# Designing a minibinder for ribosomal protein bS20

Our target is bS20, a protein of the small subunit of the bacterial ribosome. The site is a helical surface where positively charged side chains surround patches of nonpolar ones.

Target sequence: MAHTVSARKRIRQNERHRARNRWRKQQLREAVKAARDRIQHGSVEEAADAVRRACSVIDRVAGKGVIHKNTAARSKSRLSARLKARKTAG

Starting binder, 74 residues: SYLEEMLRLLDRIWDSADLPAPEVVELAALLDRAGRGDREAKRRVRRMVREKRRDLEKLFRDPEFRRLYRKRLG

The predicted pose of the binder on its target:
Amino acid sequence: MAHTVSARKRIRQNERHRARNRWRKQQLREAVKAARDRIQHGSVEEAADAVRRACSVIDRVAGKGVIHKNTAARSKSRLSARLKARKTAG
Amino acid sequence: SYLEEMLRLLDRIWDSADLPAPEVVELAALLDRAGRGDREAKRRVRRMVREKRRDLEKLFRDPEFRRLYRKRLG
């Protein structure tokens, strides 16, 4: 009886943790997509702001252990390169 | 900052709310919208927390959570 109650609580906690990780990954994907959109369609200032915001989200999600630090660094580098290319192409 | 404090509230709810995952997902989505200035989402968060207060009692026993909740959502 007590063992069964503890097992059910752990299952519910695991479900919440899986949902949390999916949600954090989705927030990261949405932030990166928004930055790419602003690079393509916005002003240089809007693009720079969106990249700054996306990098903050990437760092927070990596700090939670959802993605590896190397993955976070690569994603930030790709966004910075896209912003730089936009600035030089005018 | 307001956004940082809303994100801390979200983290505590994700880690500690004794609710089924679908309800926590709904609450997280509402808190994210509220943190972006959505006044209706803020009202719905307050309503949901009121309705689920018994299930969230352990969160509200934490003085830091209580202070942040009152400051940003109360």

The structures here are computed, so read every effect on binding as a prediction, not a measurement.

At the start, the binder's first helix lays Leu7 against target Arg60, Leu10 against target Trp23, and Trp14 across target Ala19, Arg20 and Trp23. Binder Asp11, Asp15 and Asp18 form salt bridges. Every replacement is in the binder, and each variant is compared with the working design, the best so far.

## Asp15Ser and Ala21Gln

Problem: Could Asp15Ser with Ala21Gln give the binder a tighter hold?

Solution: No, the predicted hold is far looser. Asp15, in the first helix, pairs with target Arg20, while Ala21, in the second, rests against target Glu15 and Arg16. Serine removes a complementary charge and glutamine needs more room. Either could hurt, but the variant has no reliable pose to inspect.

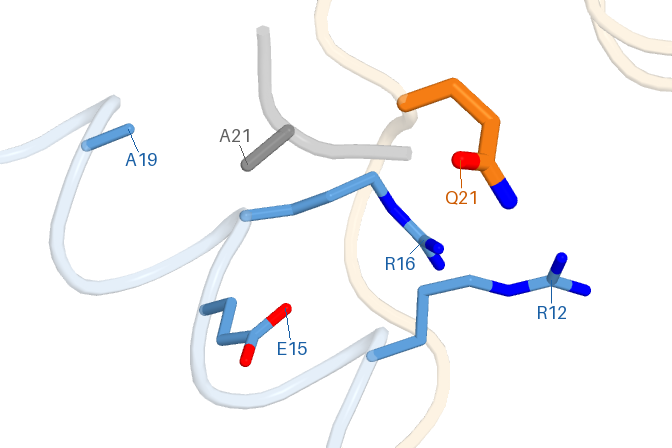
Ala21Gln overlaid on the earlier pose near target Glu15 and Arg16, with the old side chain gray, the new one orange and target residues blue. In every panel, a dashed line is a polar contact in that particular model; the text goes by what most predictions agree on, which may be fewer bonds.

## Leu10Tyr, Asp15Asn and Ala21Lys

Problem: Should Leu10Tyr with Asp15Asn and Ala21Lys be avoided?

Solution: Yes, predicted binding drops sharply, and the binder's placement becomes uncertain. Tyrosine may crowd target Trp23, where Leu10 sits. Asparagine cannot keep the salt bridge to target Arg20, and lysine brings positive charge toward target Arg16.

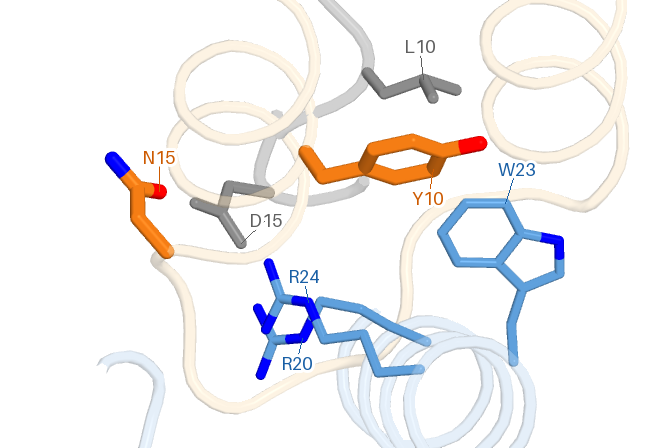
Leu10Tyr and Asp15Asn overlaid on the earlier pose, with target Arg20, Trp23 and Arg24.

## Ala17Ile and Asp18Val

Problem: Could Ala17Ile with Asp18Val cost the binder some grip?

Solution: Yes, the modelled grip loosens greatly. In the loop after the first helix, Ala17 grazes target Arg16 and Asp18 pairs with target Arg12. Branched, nonpolar side chains give up that pairing and may distort the loop, though no dependable pose confirms this.

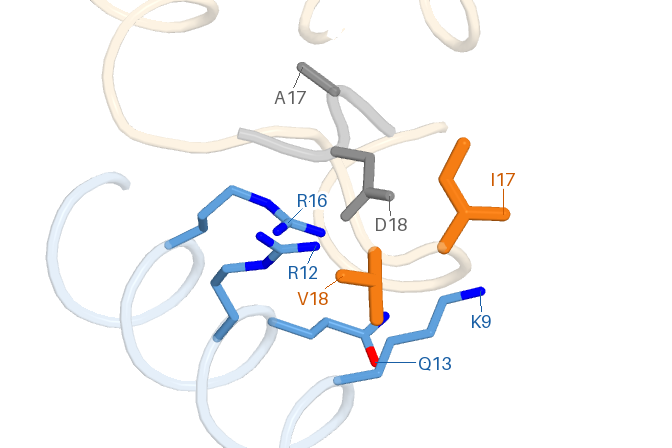
Ala17Ile and Asp18Val overlaid on the earlier pose near target Arg12 and Arg16.

## Leu7Arg, Asp11Ser and Ala21Gly

Problem: Up, down or flat: how do Leu7Arg, Asp11Ser and Ala21Gly affect binding?

Solution: Far down, in the prediction, with no clear docking position. Arginine puts a like charge where Leu7 meets target Arg60, and serine forfeits Asp11's salt bridges to target Arg24 and Lys64. The charge match probably suffers, and glycine may loosen the second helix.

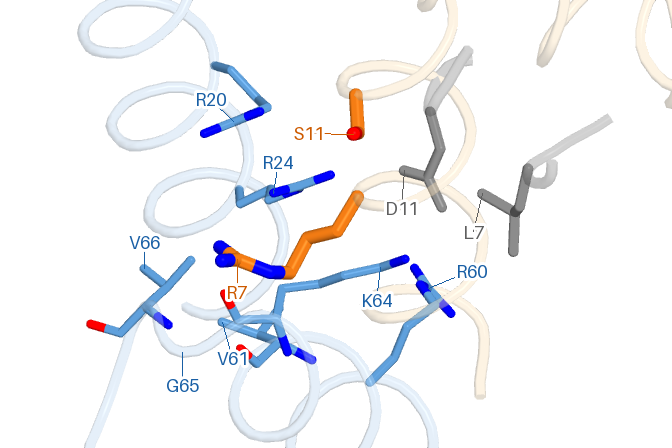
Leu7Arg and Asp11Ser overlaid on the earlier pose near target Arg24, Arg60 and Lys64.

## Leu10Gly, Asp18Asn and Ala28Ile

Problem: Would ordering Leu10Gly with Asp18Asn and Ala28Ile give us a better binder?

Solution: Yes, a far better one is predicted. Gly10 only brushes target Trp23, while Ile28, in the second helix, offers that ring more nonpolar surface than alanine does. Asn18 gives up the salt bridge to target Arg12.

The binder also shifts. Ala21 eases away, Ser1 meets target Arg53, Leu7 reaches target Gln27, and Trp14 gains a backbone hydrogen bond to target Arg16. Redistributing bulk around target Trp23 may allow a better fit, but no single replacement can claim the gain. All three enter the working design.

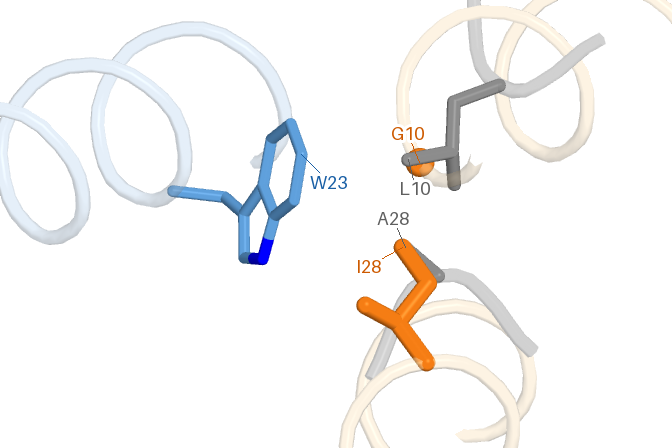
Ala28Ile and Leu10Gly beside target Trp23.

## Trp14Tyr and Pro20Ser

Problem: Could Trp14Tyr with Pro20Ser tighten the hold?

Solution: No, the computed hold is looser. Tyr14 keeps the backbone hydrogen bond and still covers target Ala19 and Arg20, but loses tryptophan's packing against target Arg16 and Trp23. In the loop, Ser20 skims target Arg16 just as proline does. Asp11 also loses a salt bridge to target Arg60. These losses seem to outweigh new packing by binder Leu7 and Ala21.

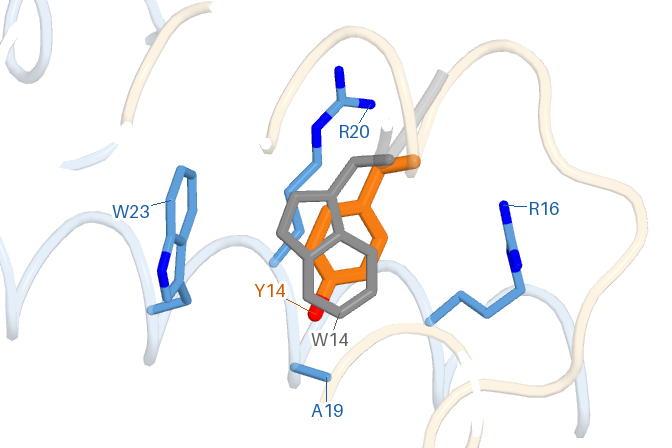
Trp14Tyr with target Arg16, Ala19, Arg20 and Trp23.

## Trp14Asp, Pro20Gln and Ala21Asp

Problem: Should we avoid Trp14Asp with Pro20Gln and Ala21Asp?

Solution: Yes, expected binding falls steeply, and no credible pose emerges. Binder Pro20 and Ala21 hardly reach the target, so suspicion falls on Trp14. Aspartate suits nearby arginines in charge, but cannot replace a broad ring spanning target Ala19, Arg20 and Trp23.

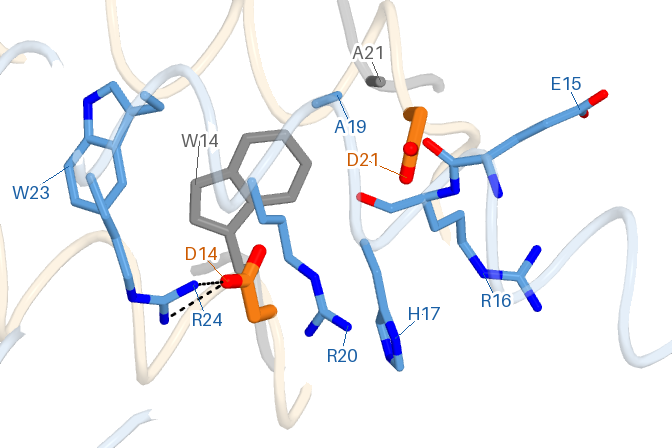
Trp14Asp and Ala21Asp near target Glu15, Arg16, Ala19, Arg20 and Trp23.

## Glu4Ile and Asp11Asn

Problem: Could Glu4Ile with Asp11Asn weaken the grip?

Solution: No, the predicted grip tightens. Early in the first helix, Glu4 touches and hydrogen-bonds to target Ser56. Isoleucine trades that bond for packing across target Ser56, Val57 and Arg60. Asn11 has only a hydrogen bond to target Arg24 in place of salt bridges to target Arg24 and Arg60, and binder Arg8 now sits near the latter's like charge. The wider nonpolar contact plausibly outweighs these costs. Both replacements carry forward.

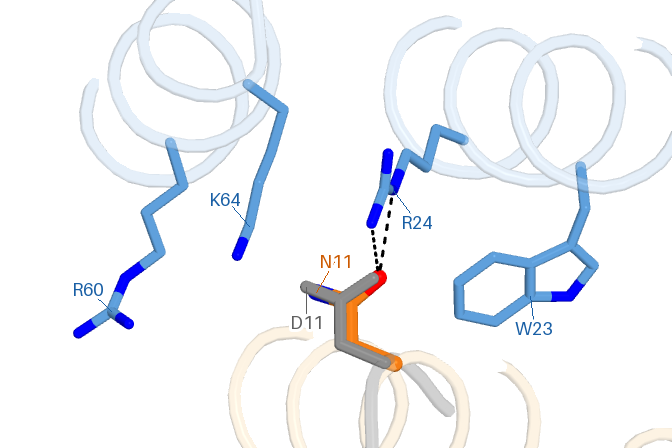
Asp11Asn with target Trp23, Arg24, Arg60 and Lys64.

## Gly10Lys, Trp14Leu and Glu64Leu

Problem: Up, down or flat: where do Gly10Lys, Trp14Leu and Glu64Leu send binding?

Solution: Predicted binding goes far down, leaving the pose unresolved. Lysine puts a long, charged chain where glycine leaves room for target Trp23, and leucine lacks Trp14's flat ring. Glu64, in the binder's fourth helix, has no lasting target contact and is a less likely cause.

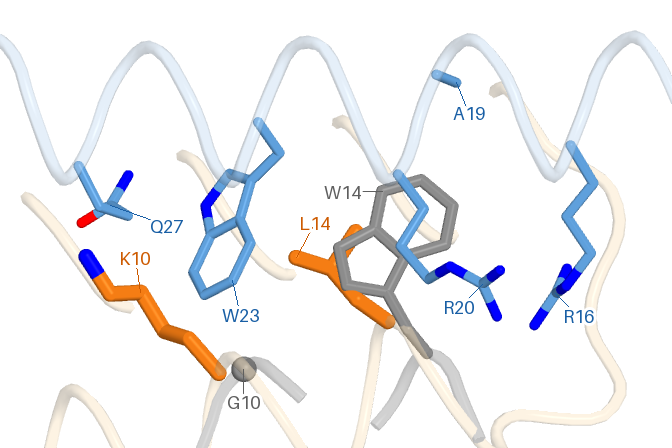
Trp14Leu and Gly10Lys overlaid on the earlier pose near target Arg20, Trp23 and Gln27.

## Arg8Glu, Gly10Lys and Trp14Leu

Problem: Would Arg8Glu with Gly10Lys and Trp14Leu make a better binder to order?

Solution: No, it is predicted to be far worse. Glutamate should relieve Arg8's repulsion from target Arg60, yet again the binder finds no convincing position. Gly10Lys and Trp14Leu recur from the previous variant, which implicates that pair without separating them.

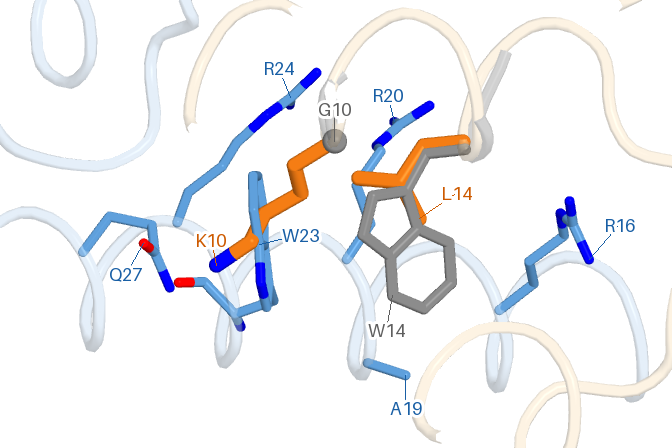
Trp14Leu and Gly10Lys overlaid on the earlier pose near target Arg20, Trp23 and Arg24.

## Asn11Asp, Trp14Phe and Met48Phe

Problem: Could Asn11Asp, Trp14Phe and Met48Phe give a tighter hold?

Solution: Yes, the modelled hold is tighter. Asp11 turns a hydrogen bond back into salt bridges with target Arg24 and Arg60. Phe14 no longer packs against target Arg16 but keeps the backbone bond to it, and still covers target Ala19, Arg20 and Trp23. Leu3 gains contact with target Val57, while position 48, in the third helix, makes no steady contact before or after. Restored charge pairing is a plausible cause, though not isolated. All three join the working design.

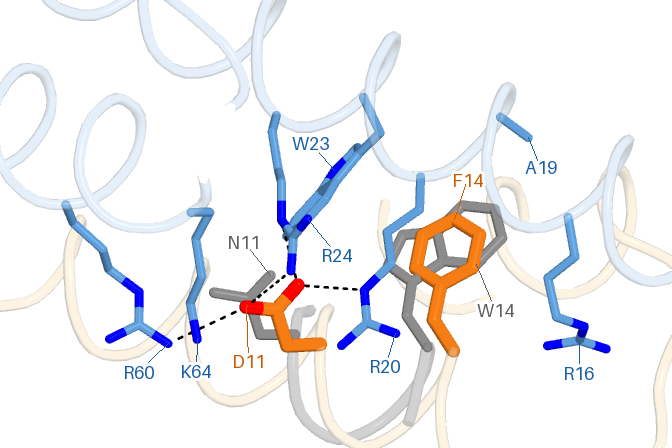
Trp14Phe and Asn11Asp near target Arg20, Trp23, Arg24 and Arg60.

## Asp15Leu, Ala17Tyr and Leu19Met

Problem: Should Asp15Leu with Ala17Tyr and Leu19Met be avoided?

Solution: Yes, computed binding drops heavily. Loop positions 17 and 19 keep their backbone hydrogen bonds to target Arg16. Leu15 still lies against target Arg20 but cannot form aspartate's salt bridge, making the lost charge the likeliest explanation.

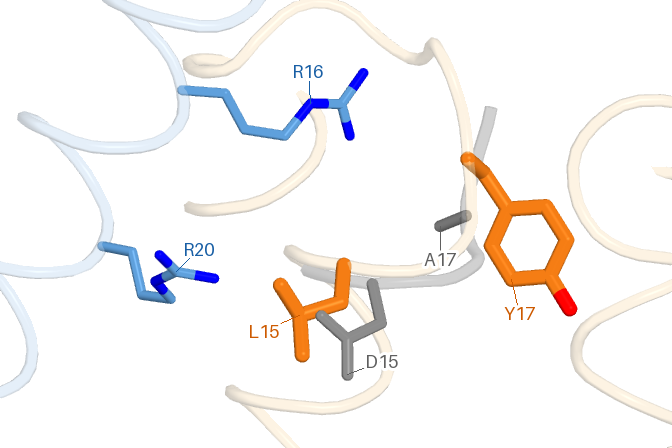
Asp15Leu and Ala17Tyr with target Arg16 and Arg20.

## Asp11Trp and Leu19Tyr

Problem: Could Asp11Trp with Leu19Tyr cost some grip?

Solution: Yes, the expected grip is much looser, with no trustworthy pose. Tryptophan puts a bulky, neutral ring where Asp11 bridges target Arg24 and Arg60. Tyrosine could in principle keep Leu19's backbone bond to target Arg16, though its size may disturb the loop.

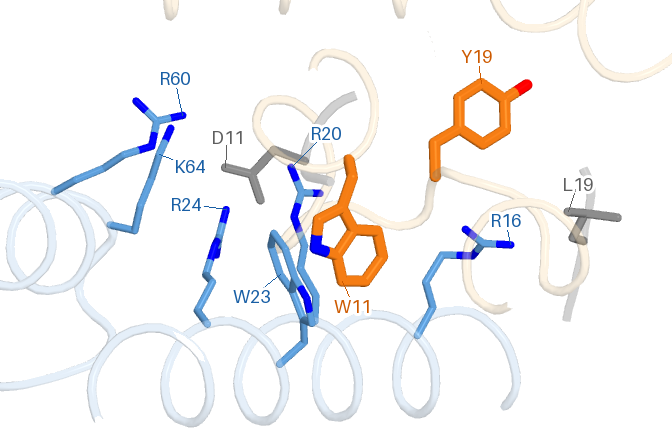
Asp11Trp and Leu19Tyr overlaid on the earlier pose near target Arg16, Arg24 and Arg60.

## Leu7Asp, Arg8Asp and Gly10Val

Problem: Up, down or flat: what do Leu7Asp, Arg8Asp and Gly10Val do to binding?

Solution: Down, by a large predicted margin. Leu7 nestles among target Trp23, Gln27, Val57 and Arg60, whereas Asp7 forms salt bridges with target Arg24, Arg60 and Lys64. Asp8 makes no steady contact, and Val10 presses on target Trp23. The binder shifts: Phe14 leaves target Trp23, Ile4 leaves target Ser56, and Asp11 swaps target Arg60 for Lys64. New salt bridges apparently cannot repay the lost packing.

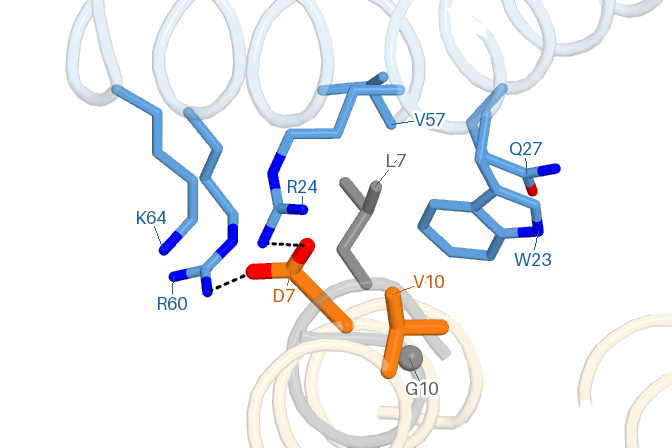
Leu7Asp and Gly10Val near target Trp23, Arg24, Arg60 and Lys64.

## Arg8Lys, Ile13His and Ile28His

Problem: Would ordering Arg8Lys with Ile13His and Ile28His improve our binder?

Solution: No, the prediction is a far worse binder of uncertain placement. Lysine keeps the positive charge near target Arg60. Histidine is more polar than Ile28 and may suit target Trp23 less well. Ile13 scarcely meets target Arg16, so any effect there may come through the binder's own fold.

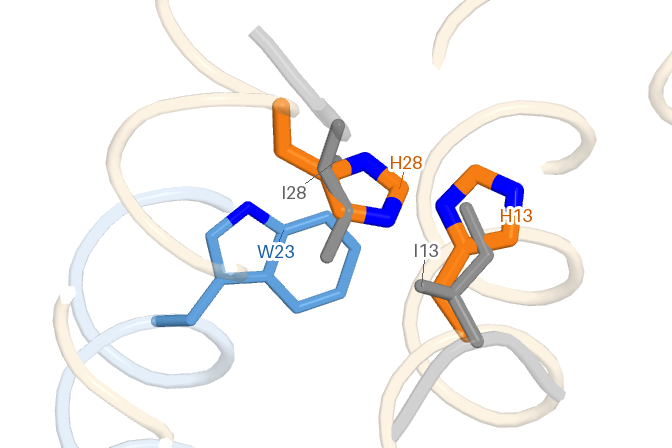
Ile28His and Ile13His with target Trp23.

## Leu7Gly and Phe14Met

Problem: Could Leu7Gly with Phe14Met strengthen the hold?

Solution: No, the predicted hold is far weaker. Met14 preserves phenylalanine's contacts, but Gly7 only grazes target Trp23 and Gln27. Binder Leu3 and Ile4 both lose target Val57, although Leu3 picks up target Glu30. Removing leucine probably undermines packing along this end of the helix.

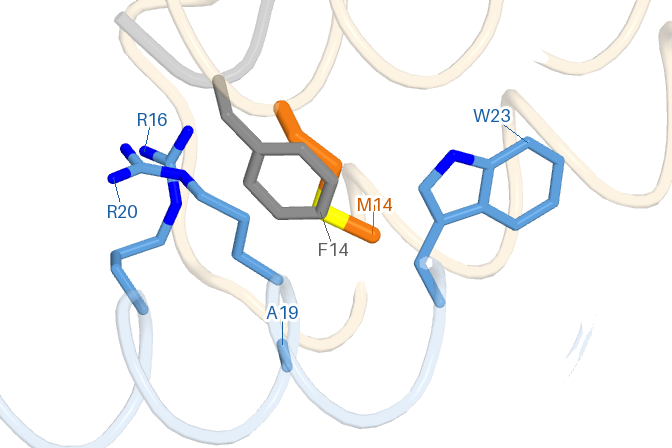
Phe14Met with target Arg16, Ala19, Arg20 and Trp23.

## Phe14Val and Leu19Met

Problem: Should we steer clear of Phe14Val with Leu19Met?

Solution: Yes, modelled binding falls greatly, and no pose is well supported. Valine may be too short to span target Ala19, Arg20 and Trp23 as phenylalanine does. Met19 keeps the backbone bond to target Arg16 in an earlier variant, but that one also fares badly, so methionine is not cleared.

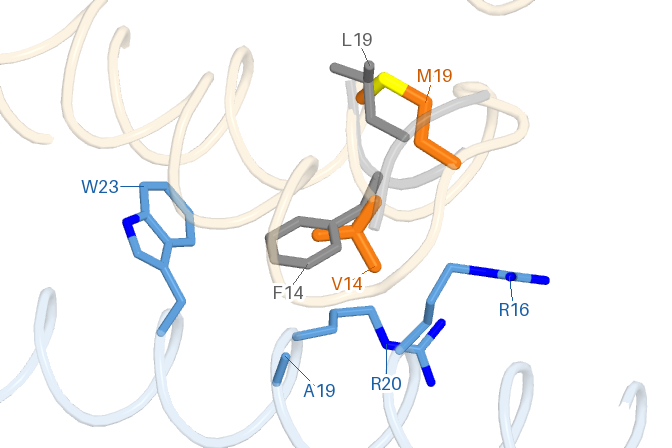
Phe14Val and Leu19Met with target Arg16, Ala19, Arg20 and Trp23.

## Asp11Glu and Phe14His

Problem: Could Asp11Glu with Phe14His loosen the grip?

Solution: Yes, the computed grip is far looser. Glu11 retains the salt bridges to target Arg24 and Arg60, and His14 retains phenylalanine's packing partners. However, binder positions 14 and 17 lose their backbone bonds to target Arg16. That may contribute, but the contacts do not fully explain so large a drop.

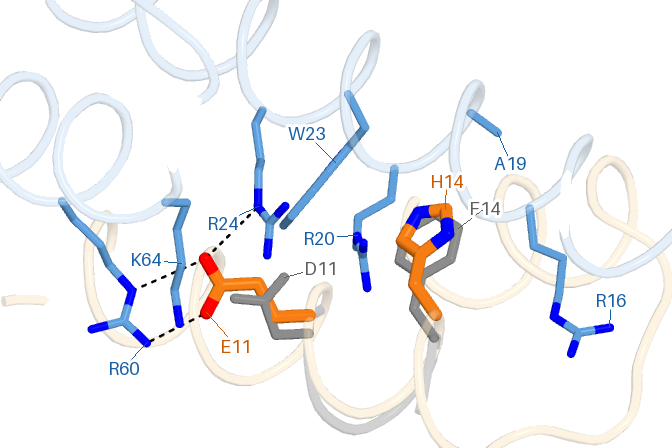
Asp11Glu and Phe14His near target Arg16, Trp23, Arg24 and Arg60.

## What bS20 wants from a binder

The best design comes from the Asn11Asp, Trp14Phe and Met48Phe variant. It is predicted to bind far better than the start, with a confidently modelled interface. Overall it carries Glu4Ile, Leu10Gly, Trp14Phe, Asp18Asn, Ala28Ile and Met48Phe, with Asp11 restored.

Final sequence: SYLIEMLRLGDRIFDSANLPAPEVVELIALLDRAGRGDREAKRRVRRFVREKRRDLEKLFRDPEFRRLYRKRLG

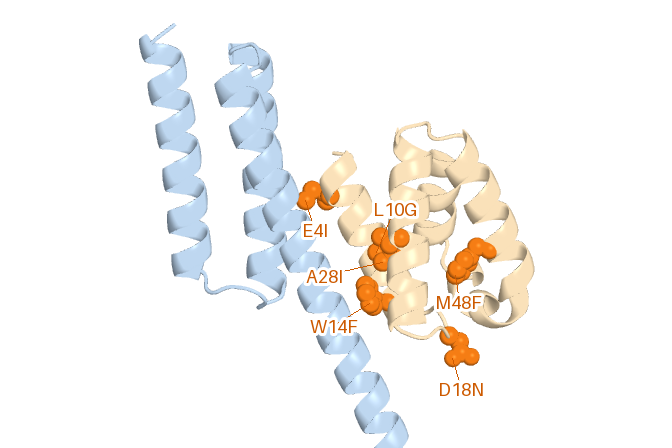
The final complex, with the target pale blue, the binder pale orange and side chains that differ from the start as orange spheres.

The predictions favor a nonpolar strip of binder Leu3, Ile4 and Leu7 around target Val57. They favor enclosing target Trp23 with Leu7, Ile28 and phenylalanine or tryptophan at position 14, with glycine leaving room at 10. Aspartates at 11 and 15 answer target Arg24, Arg60 and Arg20, while backbone bonds from positions 14, 17 and 19 hold target Arg16.

Because the replacements come in groups, each preference is an inference. With that caution, the predictions argue against charge or glycine at binder position 7, bulk at 10, small or polar side chains at 14, and losing the acid at 15. On this positively charged surface, they favor acids that accompany nonpolar packing over acids that displace it.